Substitutions in a minibinder against a Pseudomonas syringae response regulator/TPR domain protein

The target is a response regulator/TPR domain protein from Pseudomonas syringae, and the sequence used here may be a single domain of it. Its site is a helical surface with a mix of nonpolar, polar and charged side chains.

Target sequence: MMKSVASMTDDPAILEASKAAVDFNLQGVRSYKAGNLPEAQAFFRSALGLQPKNISIVLNMVQSLLHPGQNLGQAAIDECRASLTTLGKIPDSDARYERYQKLRERAFGA

Starting design, a minibinder of 63 residues: MDERYRRFYTPEEWEELSRLFRRAMREPDPEGQRRAWREYFRAAFGINPAGYAAAMAELRREL

Folding the sequences together gives this model.
């Protein structure tokens, strides 16, 4: 048995941050599917505060901000662009690459 | 707060978690908000780790 592995998993700050980002993203997706876009965006923003370069969370946030059922204002476009800029380019081998490209085109082409 | 959590907490615990959740949602300073979410998460998980995990597993299965 390796105590060093157990010691790493016992760090409450590291465990909490990783778990919180995953949990907030999941709750954001649920709110999005339920049609509560403001709540979904709040959850995704919170998750991004913990993991600003997480591909799935950035794409979820951008998708929620660009949702056709909400007024697309300059503030939403600016937030999409800022989040995508922080993320940077992703590998073209990533399973999410096509989704990334489409959302990026919408955010920067609008 | 997501209602799926409610069954794993006493009414008093639920009220406190709801307060922490609202405070974190309202926090305007990004660093303060990260600390507020950490406090909320630590309380929700710490009070009932098995209940919290069950709620999240249920959510993951729905999505």
């Amino acid at each position: 048995m390796m105590k060093s592995v157990a010691s790493m998993t016992d760090d409450p700050a590291i465990l909490e941050a990783s778990k919180a980002a995953v949990d907030f993203n999941l709750q954001g997706v649920r709110s999005y599917k339920a049609g509560n876009l403001p709540e979904a965006q709040a959850f995704f923003r919170s998750a991004l505060g913990l993991q600003p370069k997480n591909i799935s969370i950035v794409l979820n946030m951008v998708q929620s901000l660009l949702h056709p059922g909400q007024n697309l204002g300059q503030a939403a476009i600016d937030e999409c662009r800022a989040s995508l800029t922080t993320l940077g380019k992703i590998p073209d081998s990533d399973a999410r690459y096509e989704r990334y490209q489409k959302l990026r085109e919408r955010a920067f082409g609008a | 707060m997501d209602e799926r959590y409610r069954r794993f907490y006493t009414p008093e615990e639920w009220e406190e978690l709801s307060r922490l959740f609202r405070r974190a949602m309202r926090e305007p300073d990004p660093e303060g908000q990260r600390r507020a979410w950490r406090e909320y998460f630590r309380a929700a998980f710490g009070i009932n780790p098995a209940g919290y995990a069950a709620a999240m597993a249920e959510l993951r299965r729905e999505l």

Every structure and every effect on binding described here comes from prediction, and none is measured. Each candidate is built on the template, meaning the best design so far, and is compared with it. Substitutions always refer to the binder. The first template is the starting design, which the model cannot place on the target with confidence.

1. D2E+Y40N+F41L likely disfavors complex formation. D2E lengthens an acidic side chain near the binder's N terminus, while Y40N and F41L remove neighboring aromatic rings from helix 3. Neither this candidate nor the template has a reliable pose, so contacts cannot explain the decline. The starting design remains the template.

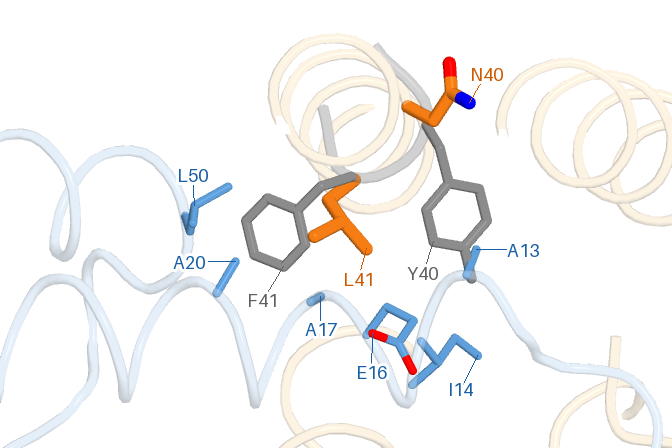
F41L and Y40N near target E16, A17, A20 and L50, with the old binder laid onto the new pose, old side chains in gray, new ones in orange and target residues in blue. In every panel, a dashed line is a polar contact in that particular model; the text counts only contacts that most of the models share.

2. With R38A, the binder is predicted to bind the target about as before. The substitution trades a long, positively charged side chain in helix 3 for a small one that suits a helix. The pose stays uncertain, so removing this charge is not enough to define an interface. The template is unchanged.

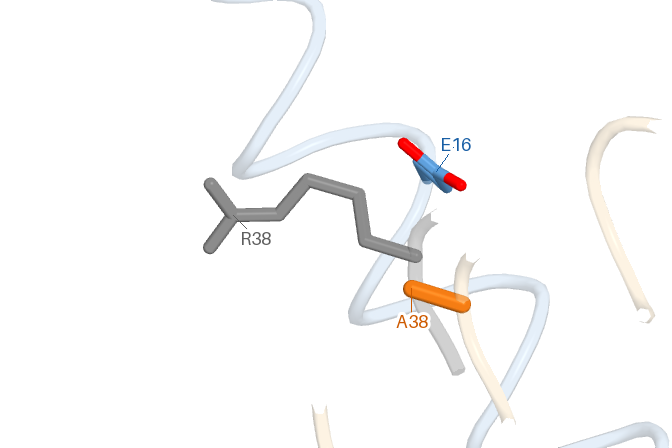
R38A shown with target E16.

3. Y5F+Y52F+L59F renders the binder less potent in the prediction. The tyrosines in helices 1 and 4 lose their hydroxyls, and a leucine in helix 4 becomes aromatic. This makes for a more hydrophobic binder with fewer hydrogen-bonding groups, but no dependable pose emerges to show which change matters. None is kept.

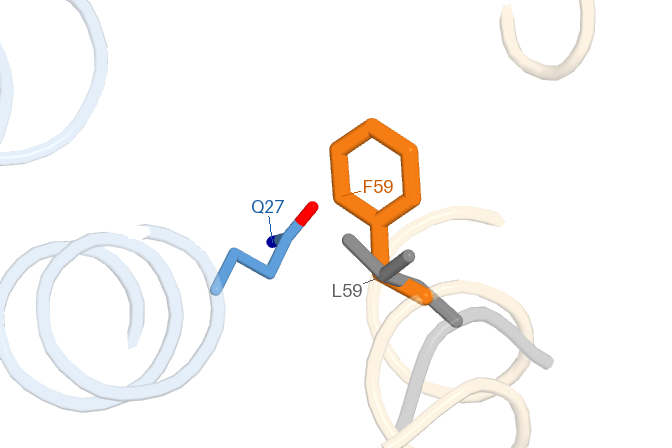
L59F near target Q27, with the old binder laid onto the new pose.

4. With Y40F in place, the binder appears to underperform the template in the model. The only difference is the hydroxyl on a helix 3 ring, which suggests that this group is useful. Its partner, if it has one, cannot be identified while the placement is so uncertain. Y40 stays.

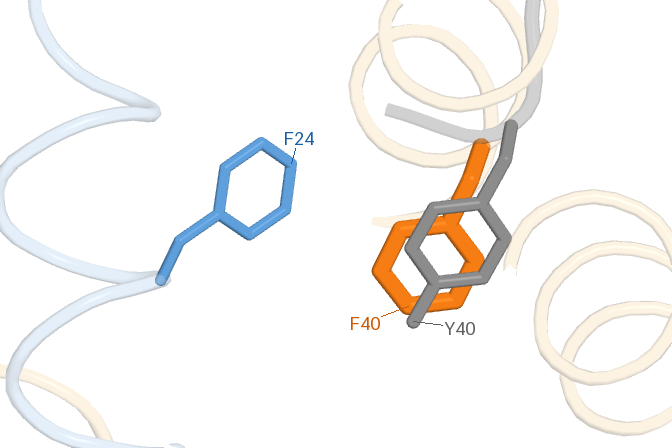
Y40F shown with target F24.

5. With L63Q, predicted binding goes down. The binder's last residue, just beyond helix 4, changes from a hydrocarbon side chain to a polar amide of similar size. A preference for nonpolar surface at this end is a reasonable inference, although there is no trustworthy pose to confirm it. The candidate is dropped.

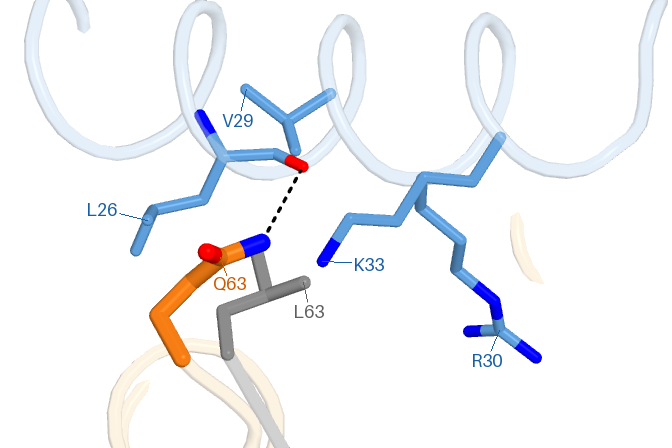
L63Q shown with target L26, V29, R30 and K33.

6. Q33R+L59P+L63K is predicted to disfavor complex formation. It adds positive charge in helix 3 and at the C terminus, and puts a proline into helix 4. Proline lacks the backbone NH that a helix needs and could fray that end, but the binder again has no settled placement and the effects cannot be separated. The template stands.

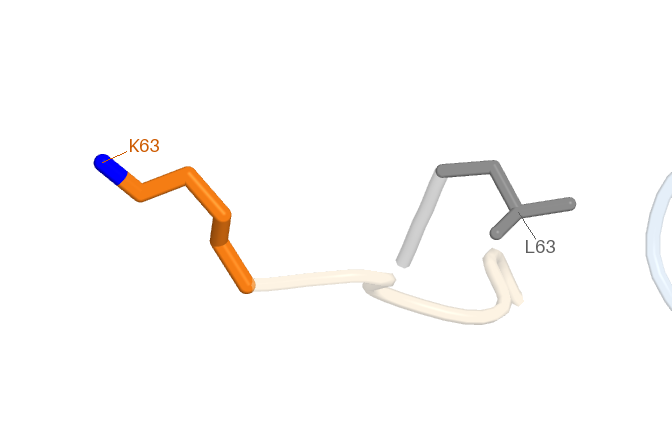
L63K, with the old binder laid onto the new pose and no target residue close enough to draw.

7. Carrying F21L+R60Y+L63I, the binder is expected to bind the target less readily. Helix 2 loses an aromatic ring, helix 4 gains one in place of a charge, and the terminal residue becomes beta-branched. The binding geometry is still unresolved and offers no explanation. The starting design continues as the template.

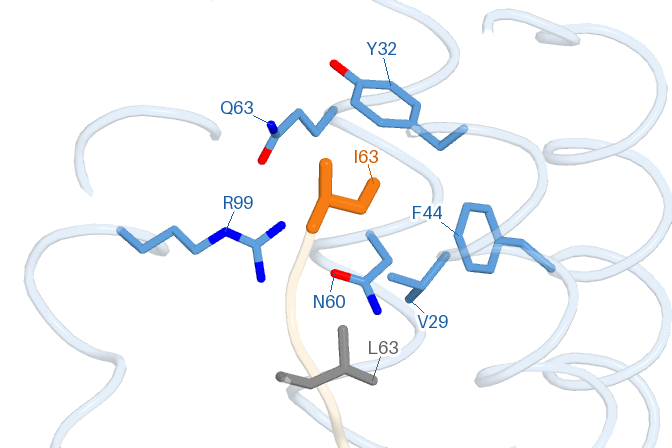
L63I near target V29, Y32, N60 and Q63, with the old binder laid onto the new pose.

8. A53E renders the binder more potent in the prediction, and a confident pose appears for the first time. The new glutamate in helix 4 forms a salt bridge with target K19, which alanine cannot do. It also lies near the like-charged target D23, but the attraction presumably outweighs that cost and helps fix the binder in one orientation. A53E is carried forward in the new template.

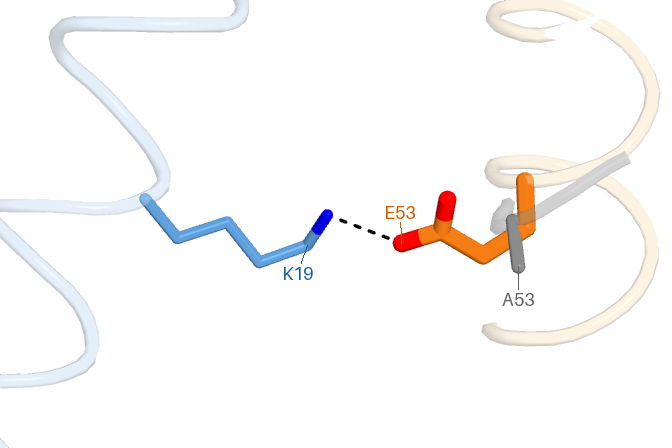
A53E shown with target K19.

9. With Y52V+R60E+L63V in place, the modelled binder falls far short of the template and loses its defined pose. In the template, binder Y52 hydrogen-bonds to target D23 and rests against it, R60 lies on target L26, and L63 touches target L26, V29, R30 and K33. Valine cannot supply that hydrogen bond, and all the replacements are shorter than the originals. Helix 4 and its tail probably lose much of their hold, though no single substitution can be blamed. None is retained.

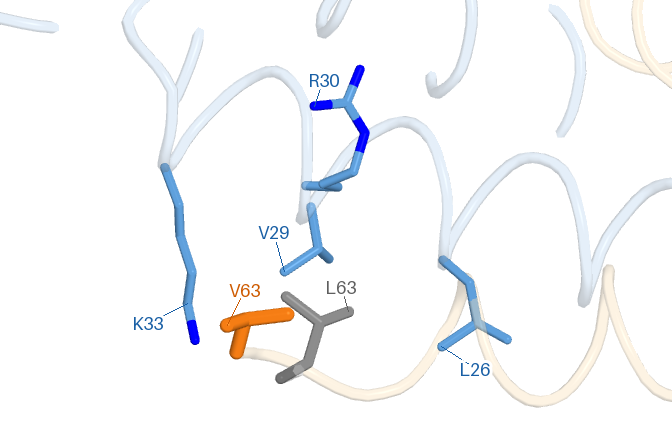
L63V near target L26, V29, R30 and K33, with the variant laid onto the earlier design's pose.

10. With Y40I+R42V+L63A, predicted binding drops sharply and the pose becomes unreliable. In the template's helix 3, Y40 leans on target F24 and R42 forms a salt bridge with target E16. The candidate gives up both the ring and the charge, substitutes beta-branched residues that are less comfortable in a helix, and cuts the terminal leucine back to a methyl group. Any of these could contribute, and the template stays.

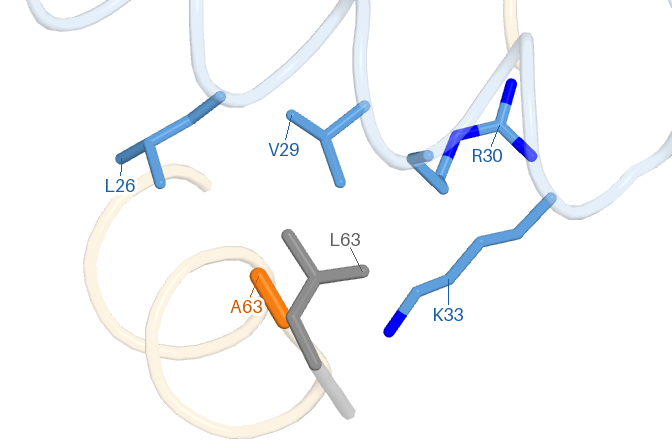
L63A near target L26, V29, R30 and K33, with the variant laid onto the earlier design's pose.

11. F41R+M56D+L63Q likely disfavors complex formation by a wide margin, leaving no convincing pose. Binder F41 covers target E16, K19 and A20 in the template, and M56 in helix 4 lies against target D23 and Q27. An aspartate at 56 would face the negative charge of D23, and an arginine at 41 would sit near the positive charge of K19. L63Q is already unfavorable alone in candidate 5. These are plausible liabilities with unknown shares, and the candidate is set aside.

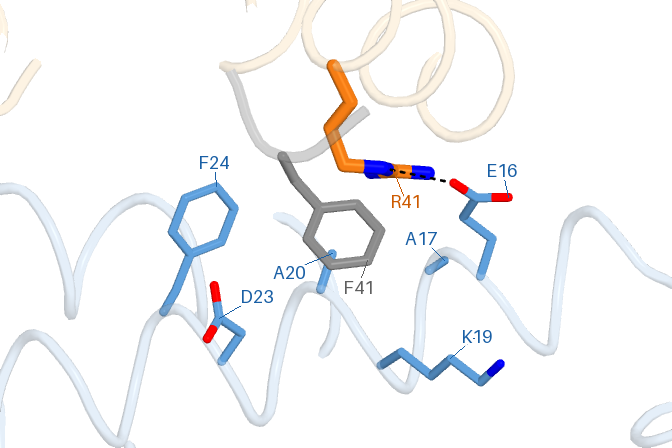
F41R shown with target E16, K19, A20, D23 and F24.

12. With D2N+F45L+R60W, the binder is predicted to bind far less readily, and its placement turns uncertain. D2N removes the charge behind a salt bridge to target R30. F45L shrinks a helix 3 side chain that rests on target K19, and R60W puts a rigid ring system where a flexible chain meets target L26. Lost attraction and poorer fit may both play a part. The A53E design remains the template.

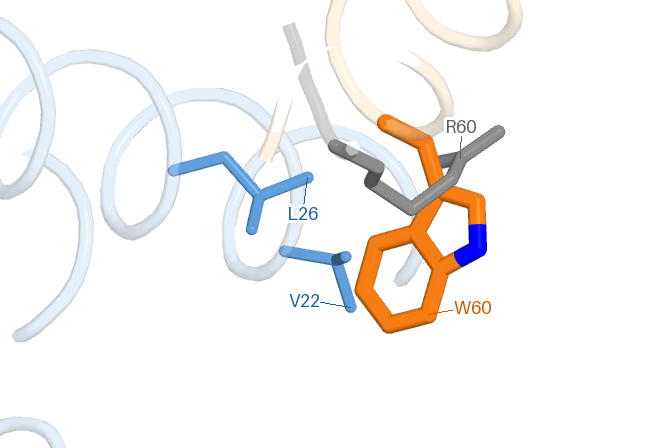
R60W shown with target V22 and L26.

13. W37F+L59I+L63W renders the binder far more potent in the prediction. In helix 3, F37 keeps the tryptophan's contacts with target F24, A42, F43 and S46, although the hydrogen bond to S46 is gone. I59 touches only target L26, whereas leucine also reaches Q27 and R30. W63 lies on target L26 and V29 and gives up the leucine's contacts with R30 and K33.

The contacts alone do not account for so large a gain. The smaller ring at 37 may seat better, or the broad indole at 63 may cover the nonpolar patch more fully, but neither is tested alone. All three substitutions enter the template.

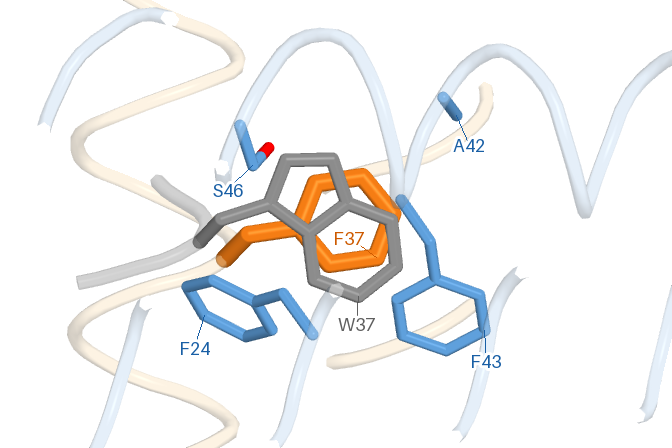
W37F shown with target F24, A42, F43 and S46.

14. With F21R+R38A+F41S in place, the binder is predicted to outbind the template by a large margin, and its pose shifts. In helix 2, F21 rests on target E39 and F43 before the change; R21 instead forms a salt bridge with E39, at the price of lying near the positive target R30. R38A gives up a salt bridge to target E16 and contact with L50, and the alanine only grazes target F24. F41S replaces a ring spread over target E16, K19, A20, D23 and F24 with a small hydroxyl group that hydrogen-bonds to D23.

Elsewhere, binder Y5 now meets target R30 and binder R34 meets target F24, while F37 leaves target S46 and R42 leaves target E16. Binder R4 exchanges one like-charged target neighbor, R30, for another, K33. A plausible reading is that trimming helix 3 lets the binder settle away from E16, with polar partners for the acidic E39 and D23. R38A is neutral alone in candidate 2, but that is a different background, so the credit belongs to the set. This becomes the template.

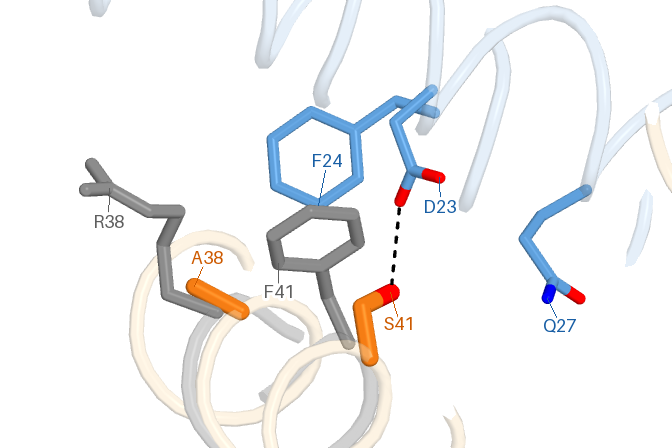
F41S and R38A near target D23, F24 and Q27, with the old binder laid onto the new pose.

15. With R34L+Y40S+M56Y, computed binding falls steeply and no reliable pose remains. In the template, the long side chain of binder R34 lies along target F24, S46 and L50, and Y40 hydrogen-bonds to target Q27 while resting on Q27 and F43. Leucine and serine are probably too short to do the same jobs. Tyrosine at 56 also adds rigid bulk where methionine fits against target L26. The causes cannot be separated, and the template is kept.

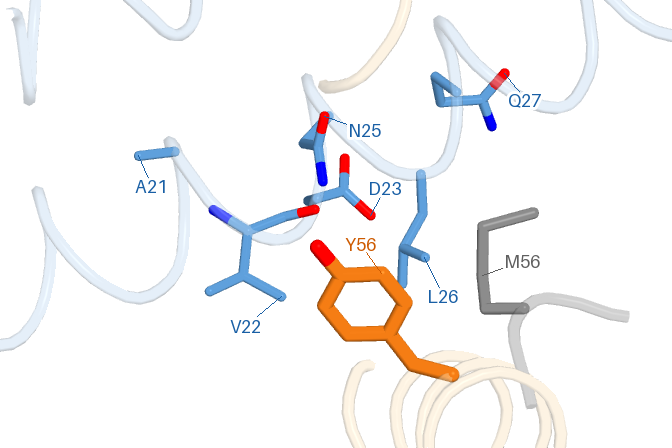
M56Y near target V22, D23, L26 and Q27, with the variant laid onto the earlier design's pose.

16. M25I likely disfavors complex formation strongly. The methionine in helix 2 stretches across target P38, E39 and A42, whereas isoleucine reaches only E39. The effect spreads: binder Y40 loses its hydrogen bond to target Q27, Y52 no longer rests on target D23, and W63 loses touch with target Q63. A new contact between binder M56 and target Q27 does not compensate. Since both residues are hydrophobic, the difference seems to lie in methionine's reach and flexibility. M25 stays.

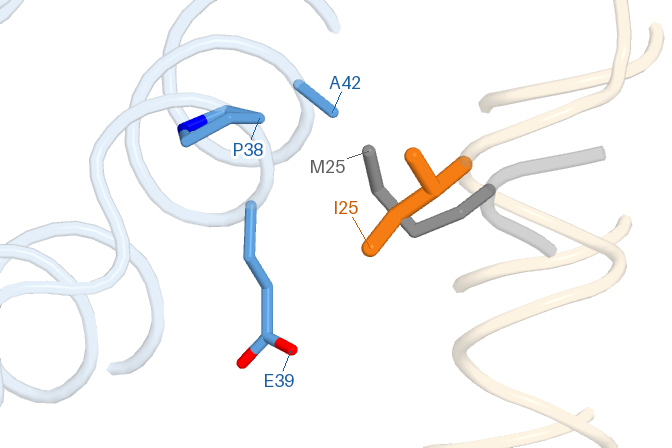
M25I shown with target P38, E39 and A42.

17. Given F37Y, the binder is expected to bind the target much less readily. The ring still contacts target F24, A42 and F43, and the only other change is that binder R4 moves away from target K33, so the contacts do not explain the loss. One possibility is that the added hydroxyl sits in a largely nonpolar patch without a partner, unlike the earlier tryptophan, whose ring NH could pair with target S46. F37 is retained.

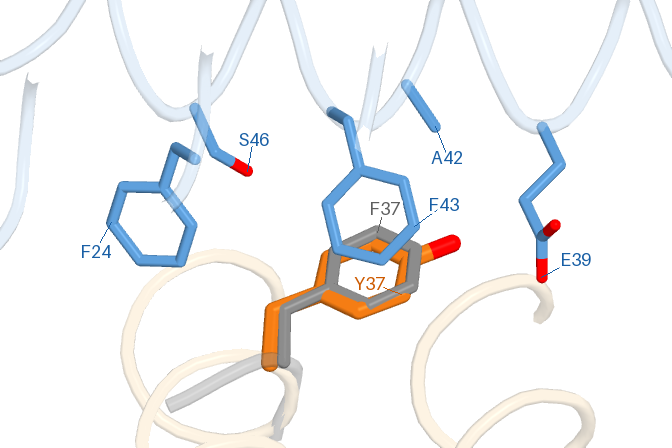
F37Y shown with target F24, E39, A42, F43 and S46.

18. M25Y+Q33Y+Y40Q renders the binder far less potent in the prediction, with no dependable pose. Bulky rings replace M25, which fits over target P38, E39 and A42, and Q33 in helix 3, which only brushes target A42 and S46. Together they may crowd the surface around A42. Glutamine at 40 can still form hydrogen bonds but lacks the ring that lies against target Q27 and F43. No substitution is isolated here, and none is kept.

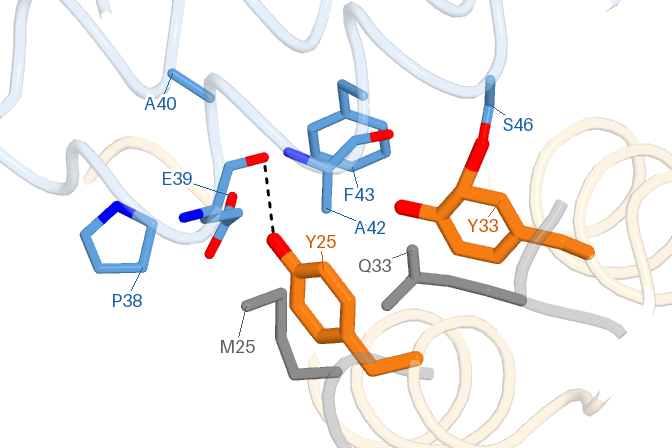
M25Y and Q33Y shown with target P38, E39, A42, F43 and S46.

The best design overall is candidate 14, which carries F21R+W37F+R38A+F41S+A53E+L59I+L63W. It is predicted to bind far better than the starting design, and its modelled interface is confident.

Final sequence: MDERYRRFYTPEEWEELSRLRRRAMREPDPEGQRRAFAEYSRAAFGINPAGYEAAMAEIRREW

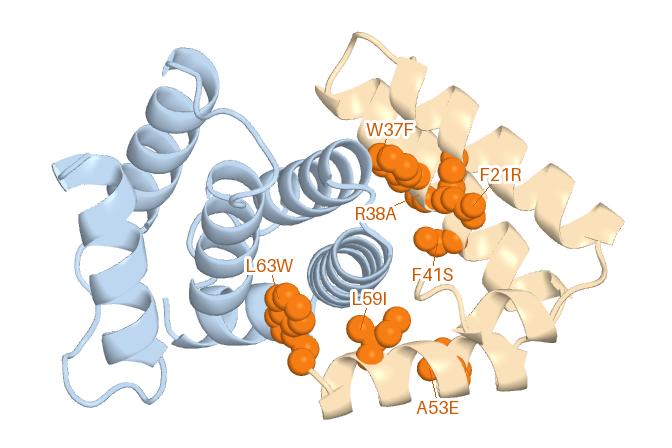
The whole final complex, with the target in pale blue, the binder in pale orange and side chains that differ from the start as orange spheres.

The predictions favor a binder that covers the target's nonpolar patches with closely fitting side chains. Target F24, A42 and F43 take a phenylalanine at binder position 37, with the long R34 alongside on target F24, S46 and L50. Target P38, E39 and A42 take a flexible methionine at 25. Binder M56 and R60 cover target L26, and I59 lies on target V29 and R30. The terminal tryptophan at 63 spreads over target V29, Y32, K33, N60 and Q63 and hydrogen-bonds to N60.

The favored design also gives the polar residues partners. Target Q27 hydrogen-bonds with the binder's tyrosines at 5, 40 and 52, and target D23 with S41 and Y52. Binder R21 forms a salt bridge with target E39, and binder E62 with target K33. E53 first brings a confident pose through target K19, but is not among the final contacts. Binder R4 and R21 remain near like charges, which the model tolerates.

The clearest things to avoid, each predicted to be unfavorable alone, are isoleucine at 25 and tyrosine at 37, followed by phenylalanine at 40 and glutamine at 63 in the starting background. Combined substitutions argue more tentatively against shortening 34, 40, 52 or 63, adding bulk near target A42, and placing an acid at 56. On this surface, the predictions favor keeping hydroxyls where they have partners and matching each nonpolar patch in shape as well as in hydrophobicity.